# Tuning a nanobody against a bacterial HMA domain protein

The starting design was a nanobody (VHH) of 115 residues, set against a helix, a run of strands and an acidic loop on its target. That target was an HMA domain-containing protein from Ornithinibacillus halophilus, and the sequence shown may be just one domain of it.

Target sequence: MAHCILTRKMTLFIKQGGKKMKETTIFVKEAVEELSIQKIEKTLMDQDGIERVLIDTDDGEIKIHYNEKHINHEQLIVVLEERGFHLN

Starting nanobody: QVQLVESGGGLVQAGGSLRLSCAASGFTISDYRMAWYRQAPGKEREWVAAINAKSNSPKYADSVKGRFTISRDNAKNTVYLQMNSLKPEDTAVYYCYVFYRTAYWGQGTQVTVSA

Co-folded model of the target and the binder:
């Protein structure tokens, strides 16, 4: 029975001078309303690997800088959708 | 190290004014939404005002609309809360807030409004 193989065996020591930072942009319909923004921030602060979050409350644009060793775009989408947010 | 330091609190009579300042260090405030919260004795911390990163569009809790003004001075890396027409119910510790990669709070500054 073949199962998933973990292929991201990278030591921090090998990569410590060159962080694997990625940026993604997610539009969240609710990120223009204060209570929803607070929930989004709480949801994101619970995740490992997030380095920076920039929220634009005019249009719901959220830019996330993250370490791909710890989290990726698809996981960020899942986490936000599980909390009931509508991503565009 | 991200740090927020509030100042400008004090004792004032109802109808008076105060201006709070939040000096930020360890990051550039111009890129981030900045907010003020307050906590009265025996109550939960509540949101008061926020200023958007890009447009500097302000938003206010209903209880302070028309009396409070949030602003920022990017050159000084400082956020302000101008509080006019103060009421005894505005009595609280006021906190500056930013979500950088986690929540950062200032130490708070006490505002006391006497009848």
């Amino acid at each position: 029975m073949a199962h998933c193989i973990l292929t991201r065996k990278m030591t921090l020591f090998i990569k410590q001078g060159g962080k694997k930072m990625k940026e993604t942009t997610i539009f969240v319909k609710e990120a223009v309303e204060e209570l929803s923004i607070q929930k989004i921030e709480k949801t994101l602060m619970d995740q490992d690997g997030i380095e920076r979050v920039l929220i634009d409350t005019d249009d719901g644009e959220i830019k996330i800088h993250y370490n791909e060793k710890h989290i990726n775009h698809e996981q960020l989408i899942v986490v936000l959708e599980e909390r009931g947010f509508h991503l565009n | 190290q991200v740090q927020l330091v509030e100042s400008g609190g004090g004792l004032v009579q109802a109808g008076g004014s105060l201006r709070l300042s939040c000096a930020a260090s360890g990051f550039t405030i111009s890129d981030y939404r900045m907010a003020w919260y307050r906590q009265a004795p025996g109550k939960e911390r509540e949101w008061v005002a926020a200023i958007n990163a890009k447009s500097n569009s302000p938003k206010y809790a209903d209880s302070v609309k028309g009396r409070f003004t949030i602003s920022r001075d990017n050159a000084k890396n400082t956020v302000y809360l101008q509080m006019n027409s103060l009421k005894p119910e505005d009595t609280a510790v006021y906190y500056c807030y930013v979500f950088y990669r986690t929540a950062y709070w200032g130490q708070g500054t006490q505002v006391t409004v006497s009848a």

Every structure and every effect on binding described here came from computer prediction, and none was measured. Residues are numbered sequentially along each chain, so the nanobody does not follow a standard antibody scheme.

In the starting model, the nanobody's CDR3 lay along a target strand, with Y100 hydrogen bonded backbone to backbone with the target's V53. CDR1 reached both that strand and the helix carrying the target's E34 and E41, while CDR2 faced the region around the target's D56, T57 and D58. The framework took part too: the nanobody's Y37 hydrogen bonded to the target's Q38, and its W47 rested against E34. Each step below made one substitution in the current lead, meaning the best design up to that point.

1. The first substitution was K59T, in CDR2, where the lysine had donated a hydrogen bond to the backbone of the target's V32. The change was expected to reduce affinity sharply, and the starting design remained the current lead. The variant had no reliable predicted pose, so its contacts could not be read. Threonine is much shorter than lysine and uncharged, so it may have lost both the reach to that backbone and the attraction to an acidic surface.

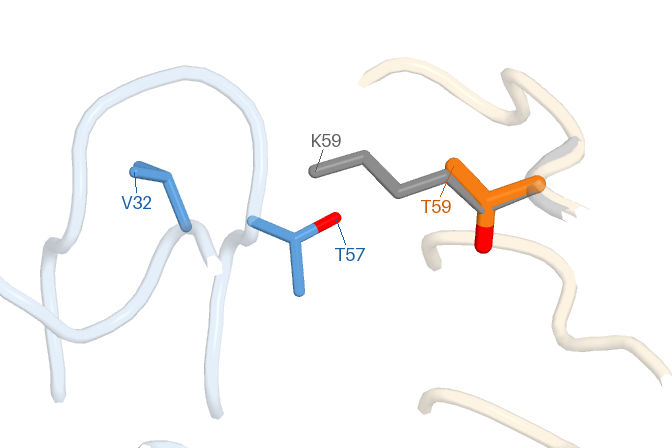
K59T overlaid on the earlier design's pose near the target's V32 and T57, with the old side chain in gray, the new one in orange and target residues in blue. Here and below, any dashes link polar atoms that lie close in one sampled model; a bond that most other predictions lack is treated as absent in the text.

2. D31W put a large aromatic ring in CDR1, in place of an aspartate that only grazed the target's L54. This variant was a far poorer predicted binder and was set aside. The model could not place it on the target with any certainty. A ring beside a leucine might seem a natural way to add hydrophobic contact, but the tryptophan may have been too bulky, or the aspartate may have helped shape the loop.

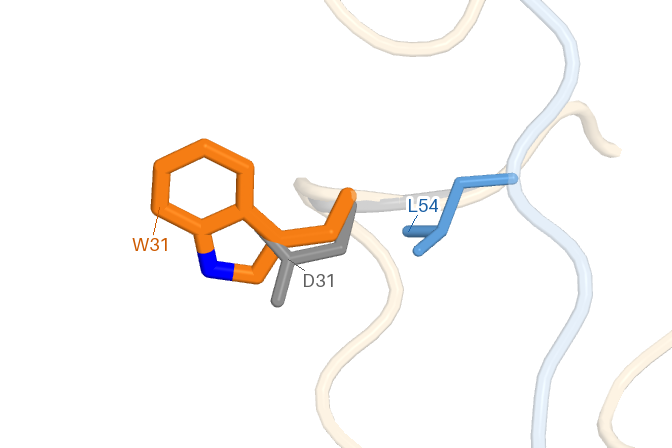
D31W overlaid on the earlier design's pose, with the target's L54.

3. In CDR3, F99 nestled against the target's E41, L44, M45 and V53, where the helix meets the strand. This step enlarged it with F99W. A large drop in affinity was predicted, and the phenylalanine stayed. No dependable complex emerged. The site is mostly hydrophobic, which suits either ring, so the likelier problem was shape: the wider indole may not have fitted the space that held a phenyl ring.

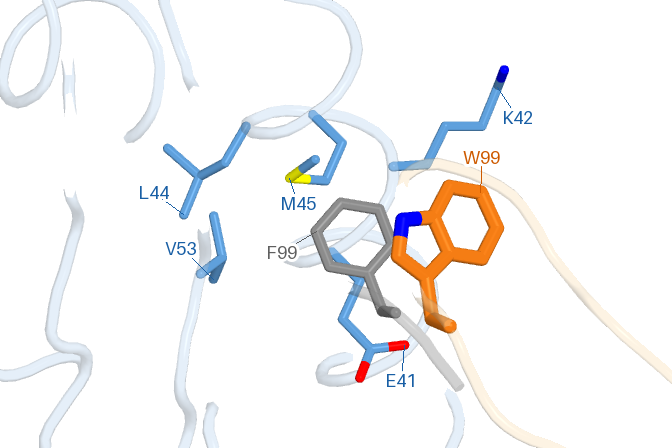
F99W with the target's E41, K42, L44, M45 and V53.

4. D31Y returned to the CDR1 aspartate at the fringe of the target's L54, this time with a smaller and more polar ring than tryptophan. It was expected to bind much more weakly than the current lead and was dropped. Its placement was uncertain as well. The aspartate's faint contact does not explain why both aromatics fared so badly, though the pair suggests that this position either lacked room for a ring or needed the aspartate for some indirect reason.

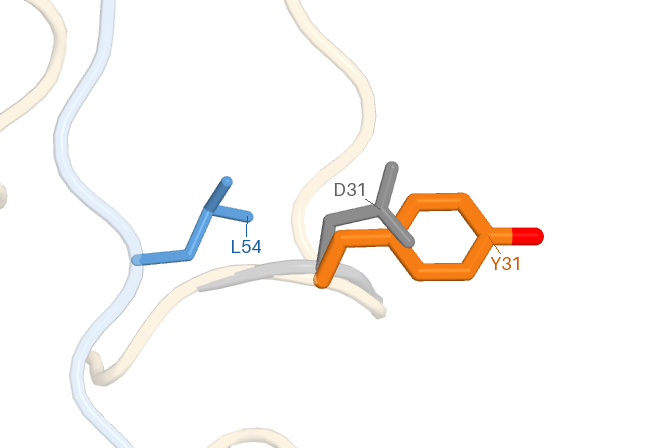
D31Y overlaid on the earlier design's pose beside the target's L54.

5. Next door in CDR1, Y32 hydrogen bonded to the target's R52 and leaned on L54. Y32V swapped it for a small, branched hydrophobic residue. The result was a much poorer predicted binder, so the current lead was unchanged. The model gave no trustworthy arrangement of the two chains. Valine is a chemically reasonable partner for leucine, but it was probably too short to cover the strand as the ring had.

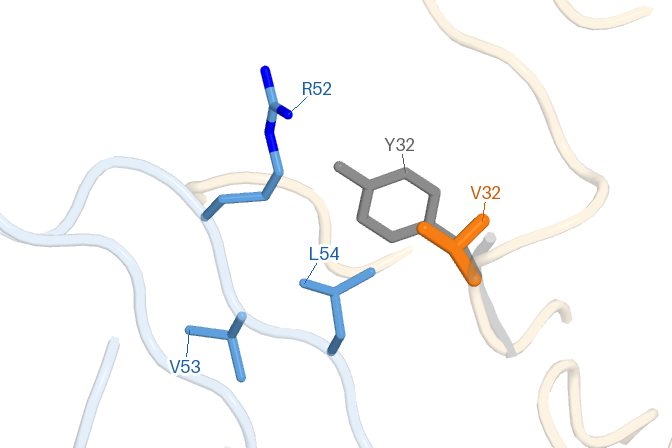
Y32V overlaid on the earlier design's pose, with the target's R52, V53 and L54.

6. Y32W went the other way in size, putting a tryptophan where the tyrosine had met the target's R52 and L54. This substitution was expected to reduce affinity greatly and was not kept. Again there was no reliable pose to inspect. Taken with the valine, it suggested that position 32 was particular about size and shape, and that being hydrophobic or aromatic was not enough.

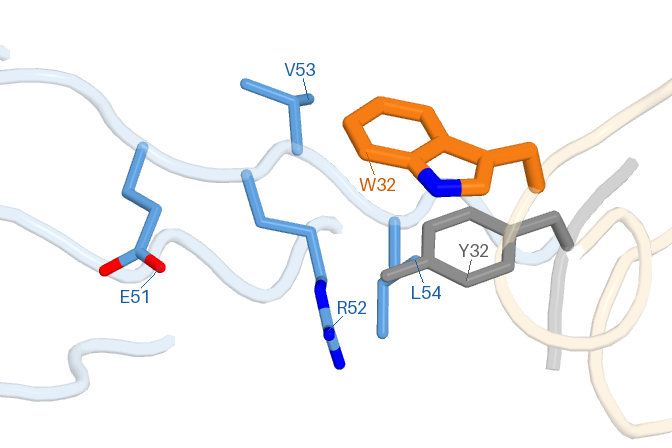
Y32W with the target's E51, R52, V53 and L54.

7. Y97F removed only a hydroxyl group from CDR3. The tyrosine had lain against the target's E41 and hydrogen bonded to it. Predicted affinity fell steeply, and Y97 was retained. The variant could not be docked convincingly. Since the ring was still there, the hydroxyl was the likely difference: it offered a donor to the glutamate's carboxylate, whereas phenylalanine would cover that charge with a purely nonpolar surface.

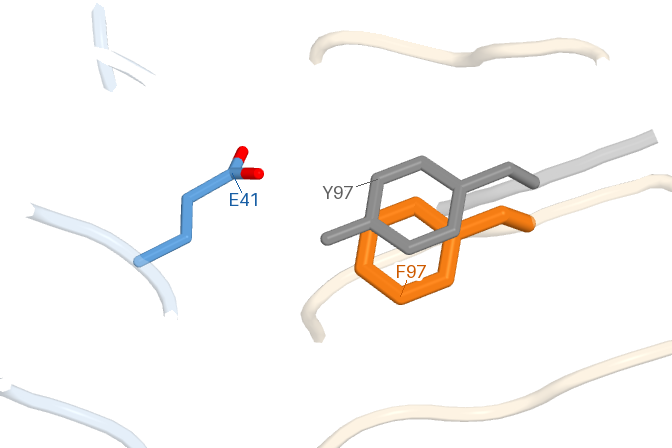
Y97F next to the target's E41.

8. Back in CDR2, S57 made only a glancing contact with the target's D58, and S57D gave it a negative charge. The variant was a far poorer predicted binder than the current lead and was discarded. Its position on the target was left unresolved. Repulsion is a plausible cause, since the new carboxylate would face the target's D58 with D56 and D59 nearby, although the extra size could also have mattered.

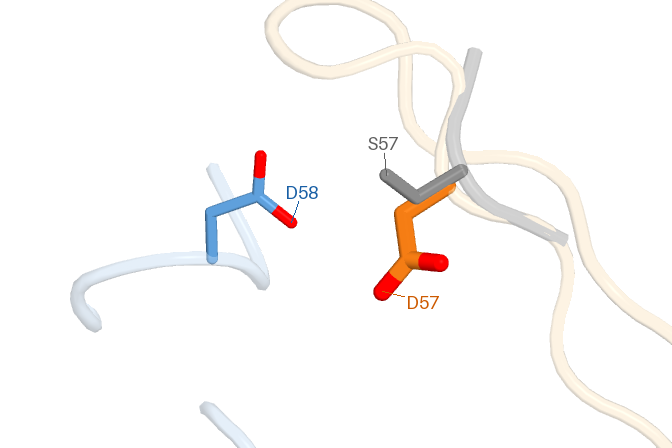
S57D overlaid on the earlier design's pose near the target's D58.

9. S57I tried a branched hydrocarbon at the same serine, on the edge of the target's D58. Affinity was expected to suffer a large loss, so the serine stayed. No credible pose was found. Isoleucine has no charge, so repulsion could not account for both results here. Both replacements were larger than serine and neither could donate a side chain hydrogen bond, which points to a need for a small polar donor beside the acidic loop.

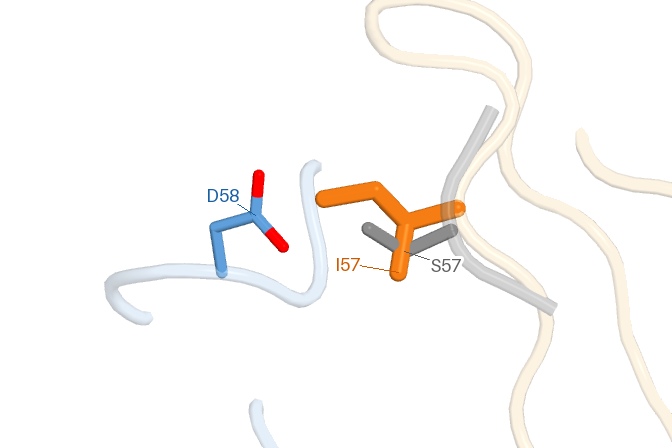
S57I beside the target's D58.

10. R101, in CDR3, lay against the target's E51 and formed a salt bridge with it. R101K kept the positive charge but traded the flat guanidinium group for an amine. The lysine version was a much poorer predicted binder and was not carried forward. The model could not settle on a binding mode. Positive charge alone was evidently insufficient at this position, and the available contacts do not explain why so conservative a change cost so much.

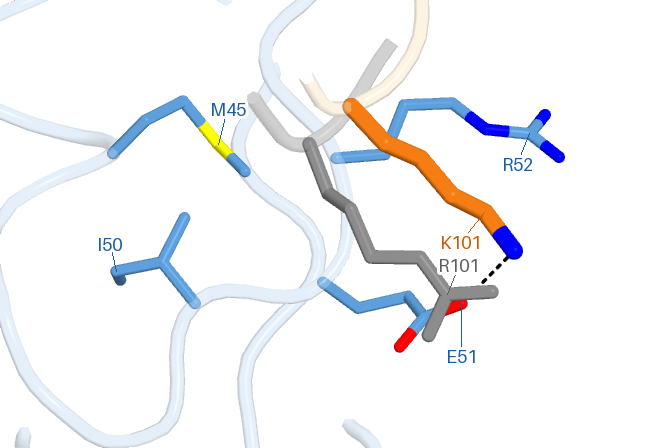
R101K with the target's M45, I50, E51 and R52.

11. R33S shortened a CDR1 arginine that had formed salt bridges with the target's E34 and E41, both on the helix. This was expected to reduce affinity by a wide margin, leaving the starting design as the current lead. The predicted complex was too uncertain to interpret. Serine could neither reach across to those glutamates nor balance their charge, so the substitution probably removed an anchor on the helix.

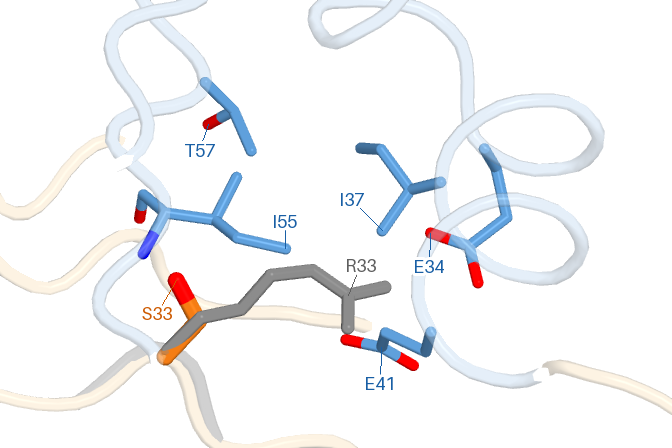
R33S overlaid on the earlier design's pose, with the target's E34, I37, E41, I55 and T57.

12. R101S also replaced an arginine with serine, this time the CDR3 residue that touched the target's E51 and paired with its charge. The substitution was expected to enhance affinity, and the variant became the current lead. S101 still sat against E51, but the salt bridge was gone, as was the hydrogen bond from the nanobody's Y37 to the target's Q38. That salt bridge was therefore dispensable in the model. A short side chain may have let CDR3 settle more comfortably than either arginine or lysine did, though the contacts themselves show no clear source for the gain.

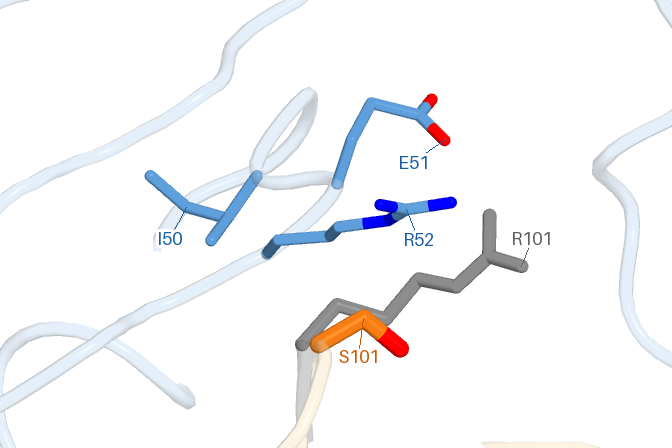
R101S with the target's I50, E51 and R52, the earlier binder overlaid on the new pose.

13. Y32F was made on top of R101S. In this lead the CDR1 tyrosine rested on the target's L54 and no longer showed its hydrogen bond to R52. The double variant was a better predicted binder and took over as the current lead. F32 kept the contact with L54. Unlike valine or tryptophan, which had been tried in the starting design, phenylalanine preserved the ring's size and shape. It probably helped by shedding a hydroxyl that had no partner on the target, in contrast to the hydroxyl of Y97.

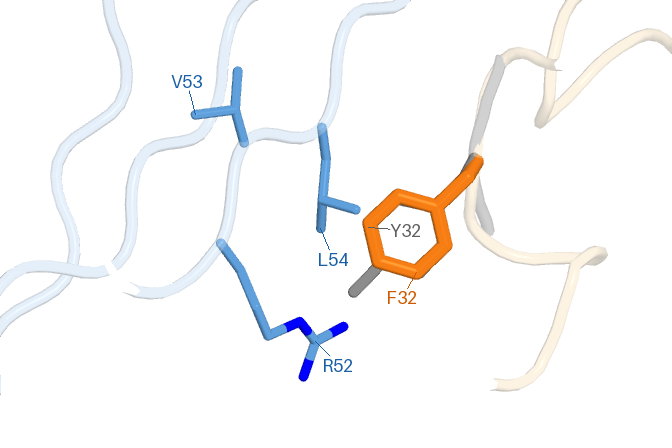
Y32F with the target's R52, V53 and L54.

14. S55R placed a long, positive side chain in CDR2, where the serine had hydrogen bonded to the target's D58. Affinity was expected to improve, and R101S/Y32F/S55R became the current lead. The arginine itself only brushed D58, and most of the changes appeared elsewhere. The nanobody's K54 moved its salt bridge from the target's D56 to D59, and its N52 lost hydrogen bonds to D56 and D58. Meanwhile its R33 gained contact with the target's T57, and its Y37 found a hydrogen bond to E34. The benefit may have come from this resettling, or from general attraction between the added charge and the acidic loop.

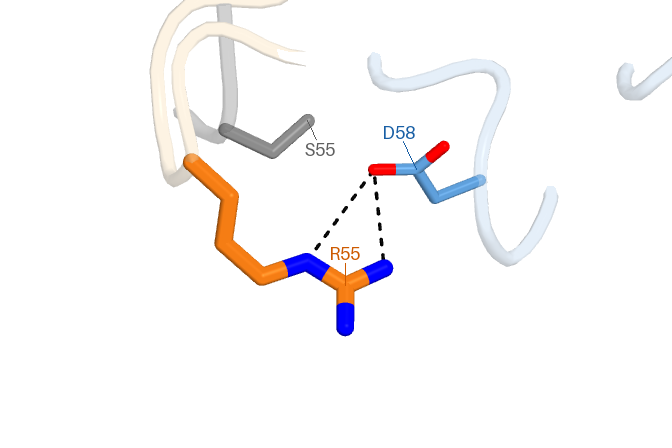
S55R near the target's D58.

15. Y97V took away both the ring and the hydroxyl with which this CDR3 tyrosine engaged the target's E41. Compared with the current lead, it was a far poorer predicted binder, and it was rejected. It yielded no pose that could be trusted. Like phenylalanine earlier, valine had no donor for the glutamate, and it gave up much of the contact surface too. Both results suggested that E41 needed a polar partner at this position.

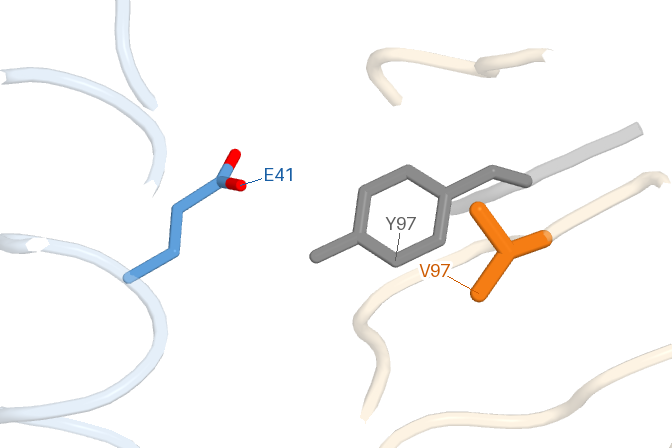
Y97V beside the target's E41.

16. F99V shrank the CDR3 residue that sat among the target's E41, L44, M45 and V53. A severe reduction in affinity was expected, and the current lead stood. The model could not position this variant reliably. Valine probably left the hydrophobic site underfilled, where tryptophan may have overfilled it, making phenylalanine the best fit of those tried.

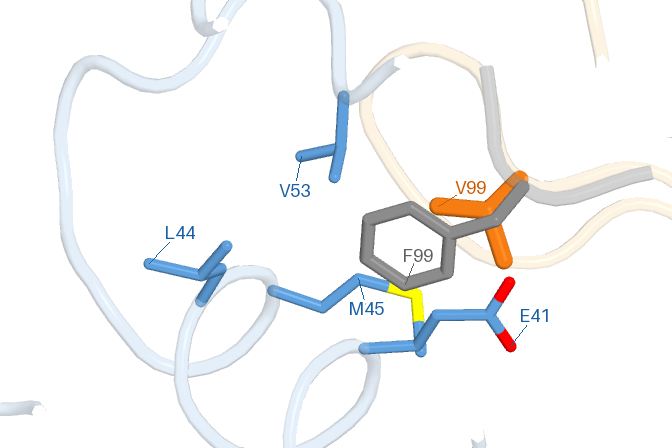
F99V with the target's E41, L44, M45 and V53.

The best design overall was Y32F/S55R/R101S. It was a far better predicted binder than the starting nanobody, and its interface was modelled with confidence.

Final nanobody: QVQLVESGGGLVQAGGSLRLSCAASGFTISDFRMAWYRQAPGKEREWVAAINAKRNSPKYADSVKGRFTISRDNAKNTVYLQMNSLKPEDTAVYYCYVFYSTAYWGQGTQVTVSA

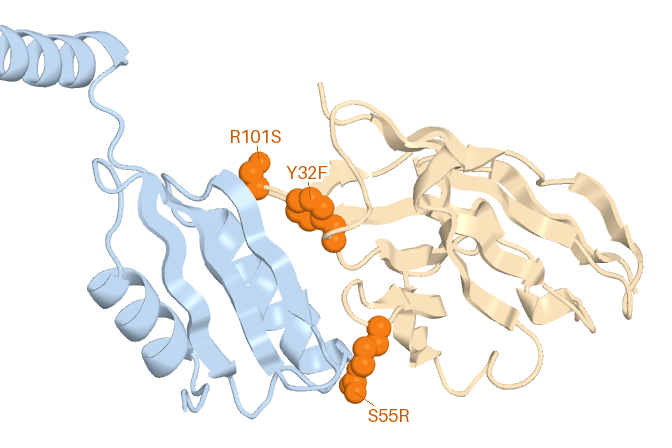
The whole final complex, with the target in pale blue, the nanobody in pale orange and the side chains that differ from the start as orange spheres.

On the target's helix, the predictions favored a closely matched set of nanobody side chains: an arginine at 33 to bridge E34 and E41, a tyrosine at 97 to donate a hydrogen bond to E41, and a phenylalanine at 99 to fit against L44, M45 and V53. Along the strand, they favored a phenylalanine at 32, lying on the target's R52 and L54, and a small serine at 101 beside E51. The nanobody's Y100 kept its backbone bond to the target's V53, and its Y37 and W47 met E34, though these positions were never varied.

Around the acidic loop, the predictions favored positive charges and small polar donors in CDR2. In the final model, the nanobody's K54 paired with the target's D59 and E61, N52 hydrogen bonded to T57, and S57 and K59 engaged D58, with R55 close by. The changes to avoid, by these predictions, were large aromatics at 31, aspartate or isoleucine at 57, lysine at 101, shortening R33 or K59, removing the hydroxyl at 97, and moving to a much larger or smaller side chain at 32 or 99.